The target is the ribonuclease VapC from Alphaproteobacteria: MTLFVDASAIVAMIAREPEAWHFSRRMDWETDRLTSAVALWEAVRAVVRVRGVDLAEARTLVADFVRDAQLRVVPIASEEADLALDAHQRFERGMHPAALNMGDCFSYACTRRHDAIILFKGQDFAQTDLKDAMLE

The starting design is an 81-residue minibinder: MPTMKEAIELLVEKAKKSGELSSKELVEELIKLFLKLTFGENAPEDTFSYQFVEKAFREDLGDMTKEEITEFLKNYVKLFD

Predicted complex (target, then binder):
Amino acid sequence: MTLFVDASAIVAMIAREPEAWHFSRRMDWETDRLTSAVALWEAVRAVVRVRGVDLAEARTLVADFVRDAQLRVVPIASEEADLALDAHQRFERGMHPAALNMGDCFSYACTRRHDAIILFKGQDFAQTDLKDAMLE
Amino acid sequence: MPTMKEAIELLVEKAKKSGELSSKELVEELIKLFLKLTFGENAPEDTFSYQFVEKAFREDLGDMTKEEITEFLKNYVKLFD
Repeated sequence: MTLFVDASAIVAMIAREPEAWHFSRRMDWETDRLTSAVALWEAVRAVVRVRGVDLAEARTLVADFVRDAQLRVVPIASEEADLALDAHQRFERGMHPAALNMGDCFSYACTRRHDAIILFKGQDFAQTDLKDAMLE
Repeated sequence: MPTMKEAIELLVEKAKKSGELSSKELVEELIKLFLKLTFGENAPEDTFSYQFVEKAFREDLGDMTKEEITEFLKNYVKLFD
């Protein structure tokens, strides 16, 4: 299957959060591993905060992770914007428990665009129609 | 085959002997032992998870002195009691 690796999973592994071991083992099952430029941007900023390092070091940590995990960075064009707006409408309308932020909407869009399963930490995608990689 | 406790104790004894292992050599042996504990004897060393855990061990242990490694291992072994 194709695996989209969300920023929340990248950060969990880099910061060695409790989920990191299980996420790393789940990565072993899939060789077609994707992420996006938006997810990388979010991951770098989160690594600065979580690891207490400057931006240059966080950029290196994330770049090393992308290389080590052999992540393919997929493009974001008008098709992804349309899917992200669809996700925004479906999951941000105040009555939906998912409550995706903008970055989540683009992870959603890229996951749908590539017919992928998603690796993520937390609850952000649990209430969506995406397939959770940890359940698959 | 020695238990993990026995393997760690043997490594501690080697570390105490003058001229047996440098701190770098001790770190390498310790990393090998922990990878074997985590993945078993015939671990698939080319997987992402193996390389991820190995990198984590090198980050945590790579700058330790021989004395720090010895004290860490002595305390680690007590957890098996």

The binder's third helix supplies most of the interface. Its Phe48 and Phe52 lie against a largely nonpolar target surface that includes Met13, Ala20, Met27 and Phe65. Nearby, the target presents Trp21 and the charged Arg16, Arg25, Asp28 and Asp68.

All structures and binding outcomes here come from computation, not experiment. Each mutant is made from the working design, the best so far, and its changes are kept only if it ranks higher. Changed residues always belong to the binder.

The first mutant changes Phe48 to Arg and Phe52 to Trp. Phe48 touches target Met13, Ser24, Met27, Phe65, Asp68 and Ala69, while Phe52 touches Met13, Ala20 and Ser24. The pair is expected to weaken the complex greatly. No reliable bound arrangement emerges. Burying a charge and crowding in a larger ring could each be responsible.

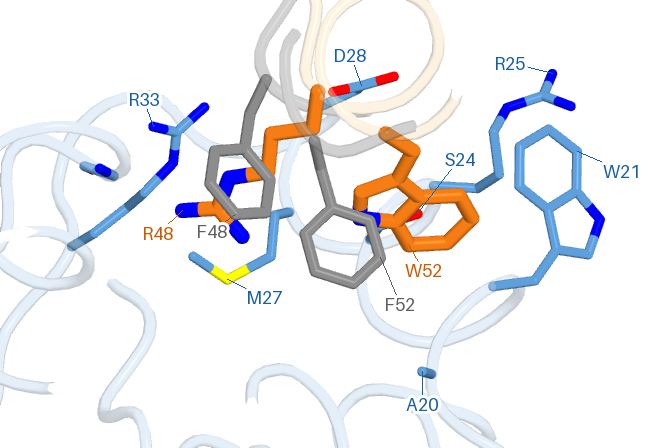
Phe48 to Arg and Phe52 to Trp are overlaid on the earlier pose, with old side chains gray, new ones orange, and target residues, including Trp21 and Met27, blue. Only one of the repeated predictions is pictured each time, with dashes for its possible hydrogen bonds; only those that persist from model to model count as bonds in the text.

Next comes Ser49 to Glu, in helix 3. The serine touches target Ser24 and Arg25 and hydrogen-bonds to Asp28 through both side chain and backbone. Relative to the working design, the predicted interaction is much weaker. The binder cannot be placed with confidence, plausibly because a small hydrogen-bond donor becomes an acid facing another acid.

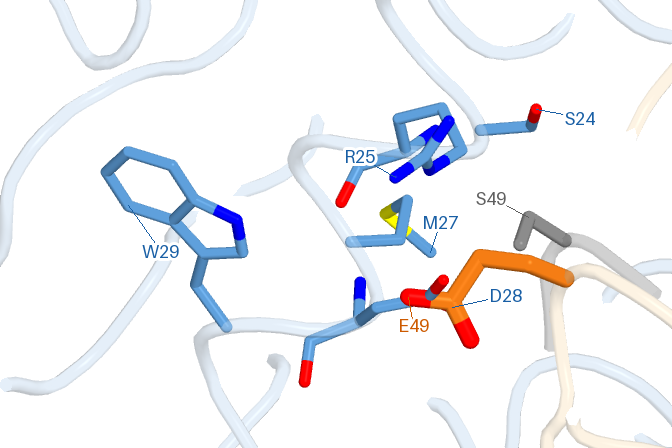
Ser49 to Glu is overlaid on the earlier pose near target Arg25 and Asp28.

Further along helix 3, Lys55 to Ala is paired with Ala56 to Asp. Lys55 forms a salt bridge with target Asp68, though close to the like-charged Arg67, and Ala56 rests against Arg16. The pair is predicted to be highly unfavorable for binding. The new contacts are uncertain, but the lost bridge or a carboxylate in a snug position may be the cause.

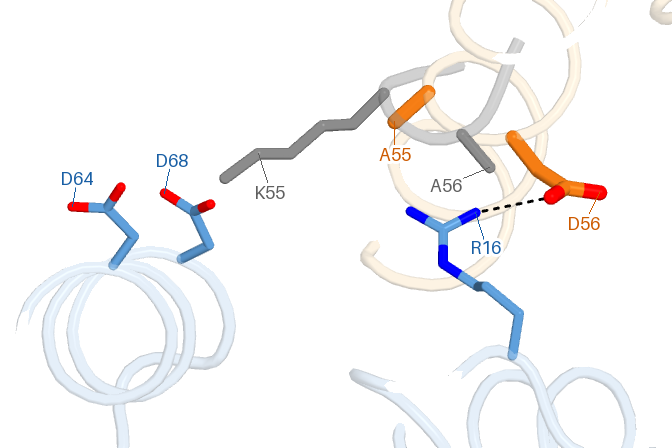
Lys55 to Ala and Ala56 to Asp appear with target Arg16, Asp64 and Asp68.

Phe52 to His alters just the ring lying against target Met13, Ala20 and Ser24. Benchmarked against the working design, this mutant ranks lower for predicted binding. Histidine still touches Met13 and hydrogen-bonds to its backbone, but loses Ala20 and Ser24. The new bond apparently does not repay the lost packing.

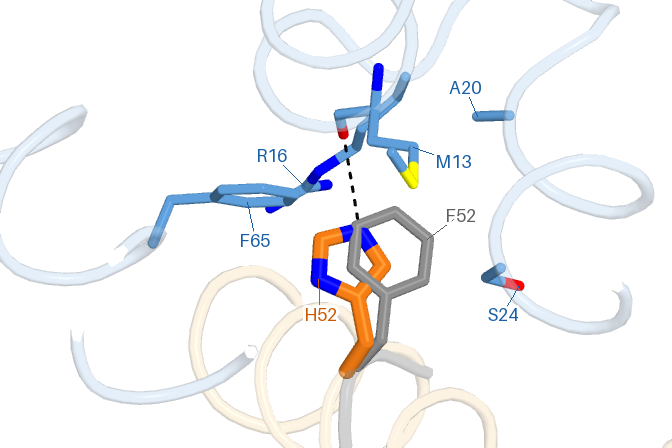
Phe52 to His is shown among target Met13, Ala20 and Ser24.

Phe48 to Leu shrinks the side chain at target Met27 and Phe65, while Asp60 to Glu lengthens the helix 3 acid paired with target Arg16. When both are introduced, modelled binding declines sharply. No dependable pose results. Leucine may be too small to replace the ring, although the two effects cannot be separated.

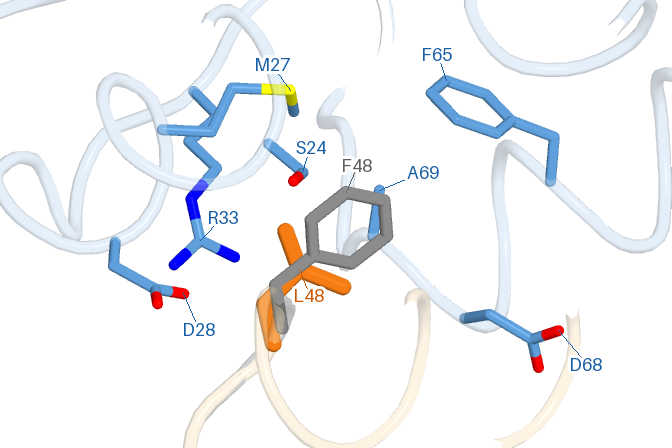
Phe48 to Leu is shown with target Met27, Phe65 and Ala69.

Another mutant combines Ser49 to Trp, at the hydrogen bond to target Asp28, with Phe52 to Val, at the Met13 patch. These changes are expected to leave the complex far weaker. The binder finds no convincing placement, perhaps because one position is overfilled and the other underfilled.

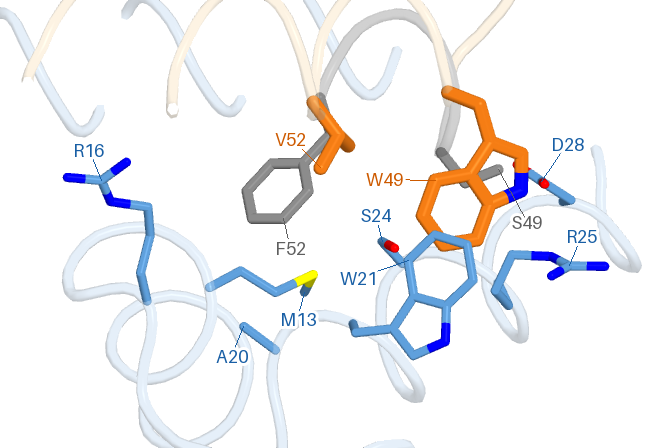
Ser49 to Trp and Phe52 to Val are overlaid on the earlier pose near target Met13, Ser24 and Asp28.

Phe48 to Glu and Ala56 to Arg replace the ring against target Met27 and Phe65 and the methyl against Arg16. Compared with the working design, the computed interaction is far weaker. The pose is unresolved, but an acid on a nonpolar surface and an arginine facing another are both plausible costs.

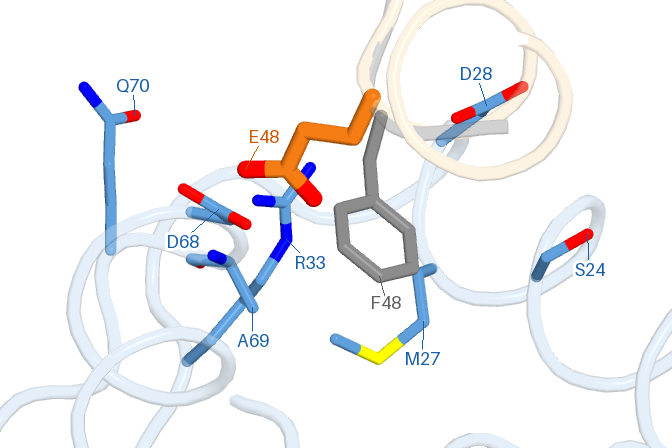
Phe48 to Glu is overlaid on the earlier pose beside target Met27, Asp28 and Asp68.

Phe52 to Met comes with Asp60 to Glu, altering the contact with target Met13, Ala20 and Ser24 and the salt bridge to Arg16. The combination is unfavorable for predicted binding. Met52 keeps Met13 and Ser24 but misses Ala20, and Glu60 holds no lasting contact. A flexible chain probably covers the patch less well, and keeping a charge does not guarantee keeping its bridge.

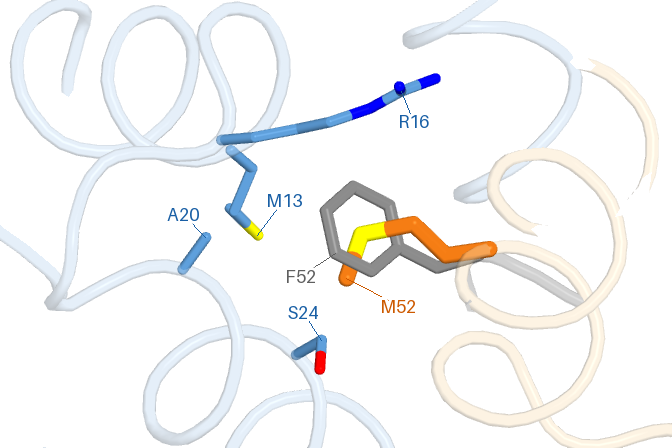
Phe52 to Met appears with target Met13, Ala20 and Ser24.

In helix 2, Phe39 to Leu replaces a ring that touches target Trp21. Against the working design, this mutant ranks far higher for predicted binding, and it becomes the new working design. Leu39 meets target Arg25, which binder Ser49 releases, while binder Phe34, Phe52 and Ala56 all gain contact with Trp21. The smaller side chain likely makes room for the tryptophan to settle between helices 2 and 3.

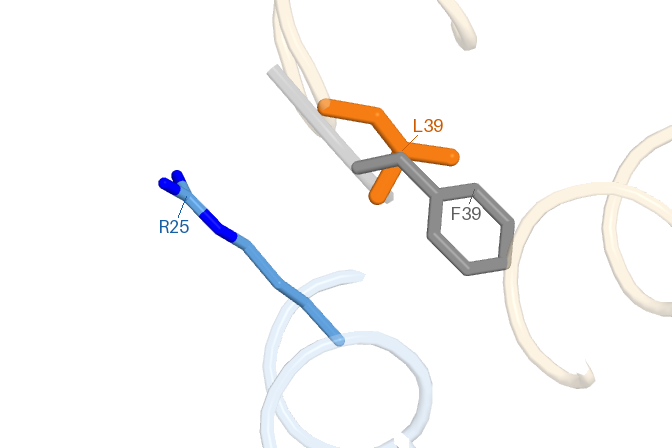
Phe39 to Leu is shown beside target Arg25, with the old binder overlaid on the new pose.

Met1 to Gly trims the binder's N-terminal residue, which has no persistent contact with the target. When it is introduced, predicted binding declines steeply. Gly1 makes no contact either. Elsewhere, binder Phe34 loses target Trp21 and Asp60 loses a salt bridge to target Arg51, though Ser49 and Ala56 gain contacts. These shifts do not explain why position 1 matters.

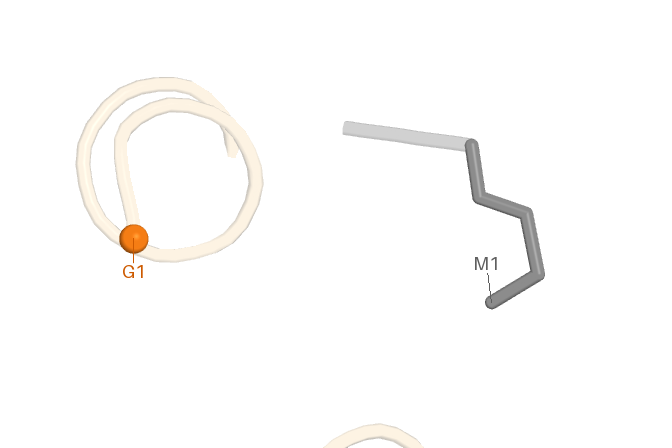
Met1 to Gly is shown with the old binder overlaid on the new pose and no target residue nearby.

Phe52 to His now joins Ala56 to Tyr. Both old residues touch target Trp21, with Phe52 also on Met13, Ala20 and Ser24, and Ala56 on Arg16. The pair is expected to weaken the complex substantially. His52 again bonds to the Met13 backbone and loses Ala20 and Ser24, while Tyr56 keeps only Arg16. Polarity at one position and bulk at the other may both spoil the fit.

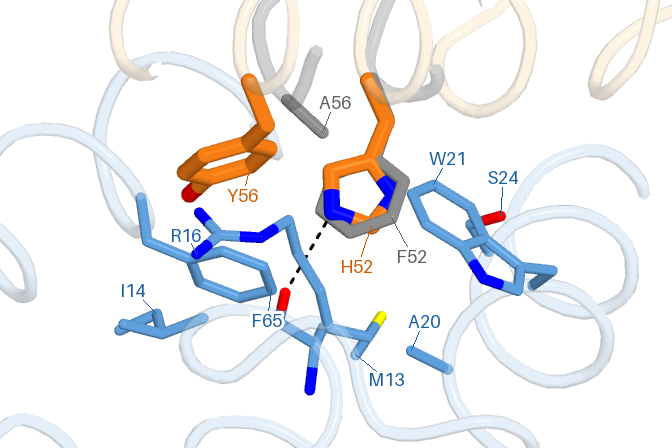
Phe52 to His and Ala56 to Tyr appear with target Met13, Arg16 and Trp21.

In helix 2, Phe34 to Tyr and Leu39 to Phe change residues touching target Trp21 and Arg25, respectively. Relative to the working design, the modelled interaction is much weaker. Phe39 returns to Trp21, while binder residues 34, 52, 56 and 57 all lose it. This fits the idea that Phe39 obstructs the tryptophan, though the new hydroxyl may contribute.

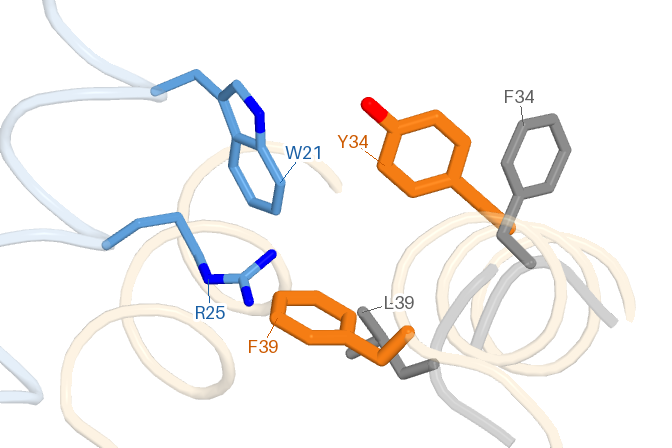
Phe34 to Tyr and Leu39 to Phe appear near target Trp21 and Arg25, with the old binder overlaid on the new pose.

Ser49 to Glu is next combined with Leu79 to Asn. Ser49 hydrogen-bonds to target Asp28, and Leu79, in helix 4, touches Pro18. Together they are predicted to be strongly unfavorable for binding. Glu49 keeps the backbone bond and reaches target Arg25, but puts its charge beside Asp28, and Asn79 leaves Pro18. Repulsion and lost nonpolar contact are both likely costs.

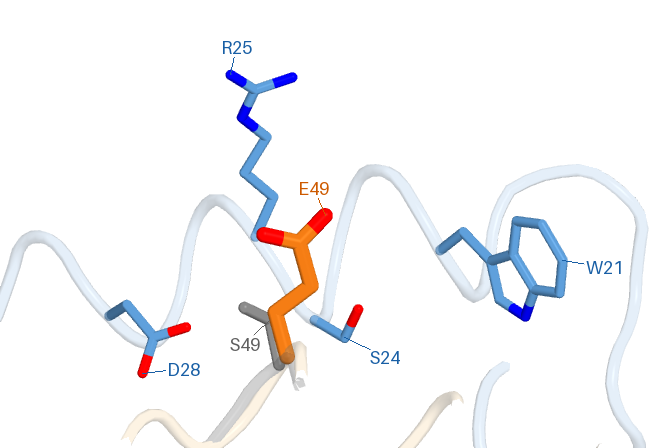
Ser49 to Glu is shown with target Ser24, Arg25 and Asp28.

Phe48 to Ala and Lys55 to His replace the ring on target Met27 and Phe65 and the salt-bridge partner of Asp68. Benchmarked against the working design, the mutant ranks far lower for predicted binding. No trustworthy pose remains. Alanine presumably leaves a gap, and the shorter, mostly neutral histidine is a poor substitute for lysine.

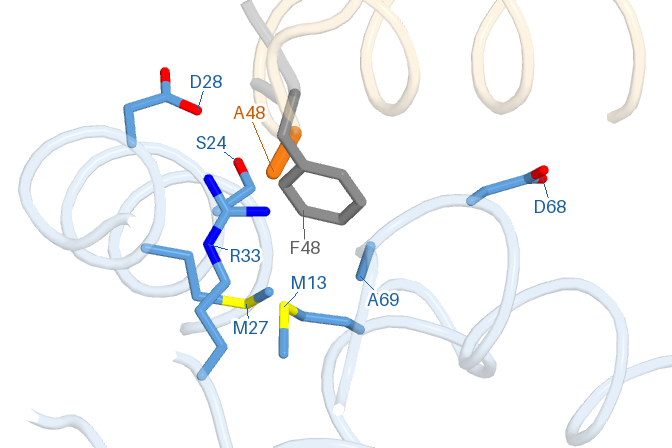
Phe48 to Ala is shown among target Met13, Met27 and Ala69.

Thr47 to Ile changes a loop residue just before helix 3 that rests on target Asp28. With this change, computed binding falls markedly. The binder's placement is uncertain, so contacts offer no explanation. Threonine's hydroxyl may cap the helix or suit the acidic neighbor better.

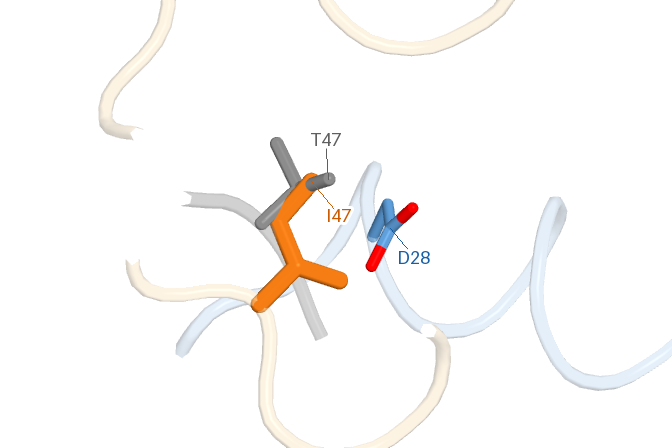
Thr47 to Ile appears beside target Asp28.

Phe34 to Arg swaps a helix 2 ring touching target Trp21 for a charged chain. It is expected to weaken the complex greatly. Arg34 makes no stable target contact, binder Tyr76 loses target Arg16, and binder Asp60 loses its bridge to Arg51. The charge probably disrupts the nonpolar lining around Trp21.

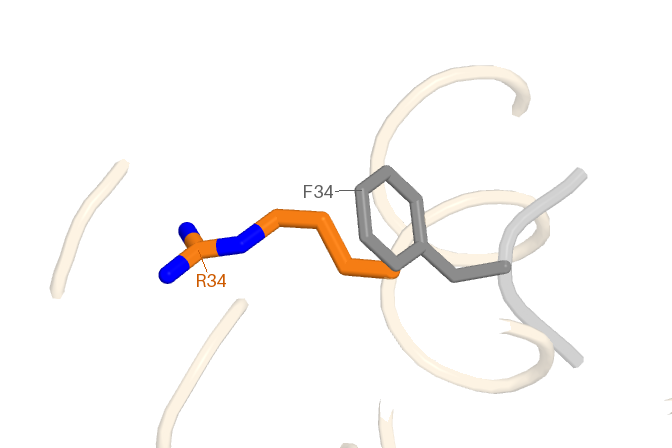
Phe34 to Arg is shown with the old binder overlaid on the new pose and no target residue in range.

Lys17 to Glu, in helix 1, is paired with Gly19 to Ala in the following loop. Neither old residue steadily touches the target. Relative to the working design, the predicted interaction is stronger, and both changes are kept. The new residues also stay off the target. Binder Met4 gains target Trp21 as Thr38 loses it, while binder Asp60 and Leu79 release Arg51 and Pro18. The contacts do not explain the gain, which might reflect a subtle change in the binder's fold.

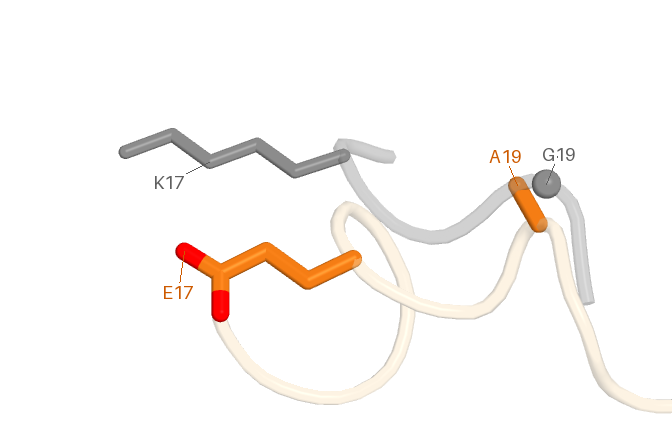
Lys17 to Glu and Gly19 to Ala are shown with the old binder overlaid on the new pose and no target residue nearby.

The best design carries Lys17 to Glu, Gly19 to Ala and Phe39 to Leu, and ranks far above the start in predicted binding, with a confidently modelled interface: MPTMKEAIELLVEKAKESAELSSKELVEELIKLFLKLTLGENAPEDTFSYQFVEKAFREDLGDMTKEEITEFLKNYVKLFD

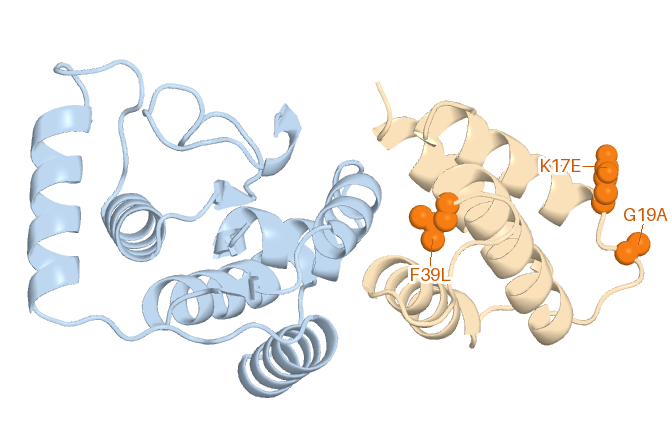
The final complex shows the target in pale blue and the binder in pale orange, with side chains that differ from the start as orange spheres.

For this target, the predictions favor phenylalanines at binder positions 48 and 52, covering the surface around target Met13, Met27 and Phe65. They favor small hydroxyl-bearing residues, Thr47 and Ser49, beside target Asp28. Target Trp21 is best surrounded by binder Met4, Phe34, Phe52, Val53, Ala56 and Phe57, with leucine rather than phenylalanine at position 39. Around this core, binder Lys55 pairs with target Asp68, and binder Glu59, Asp60 and Tyr76 engage Arg16, although no mutant isolates their contributions.

The predictions argue against an acid at position 49, arginine at 34, isoleucine at 47 and histidine at 52. Every mutant replacing Phe48 also fares far worse, though always alongside a second change. Positions away from the interface deserve checking too, since they can move predicted binding in either direction.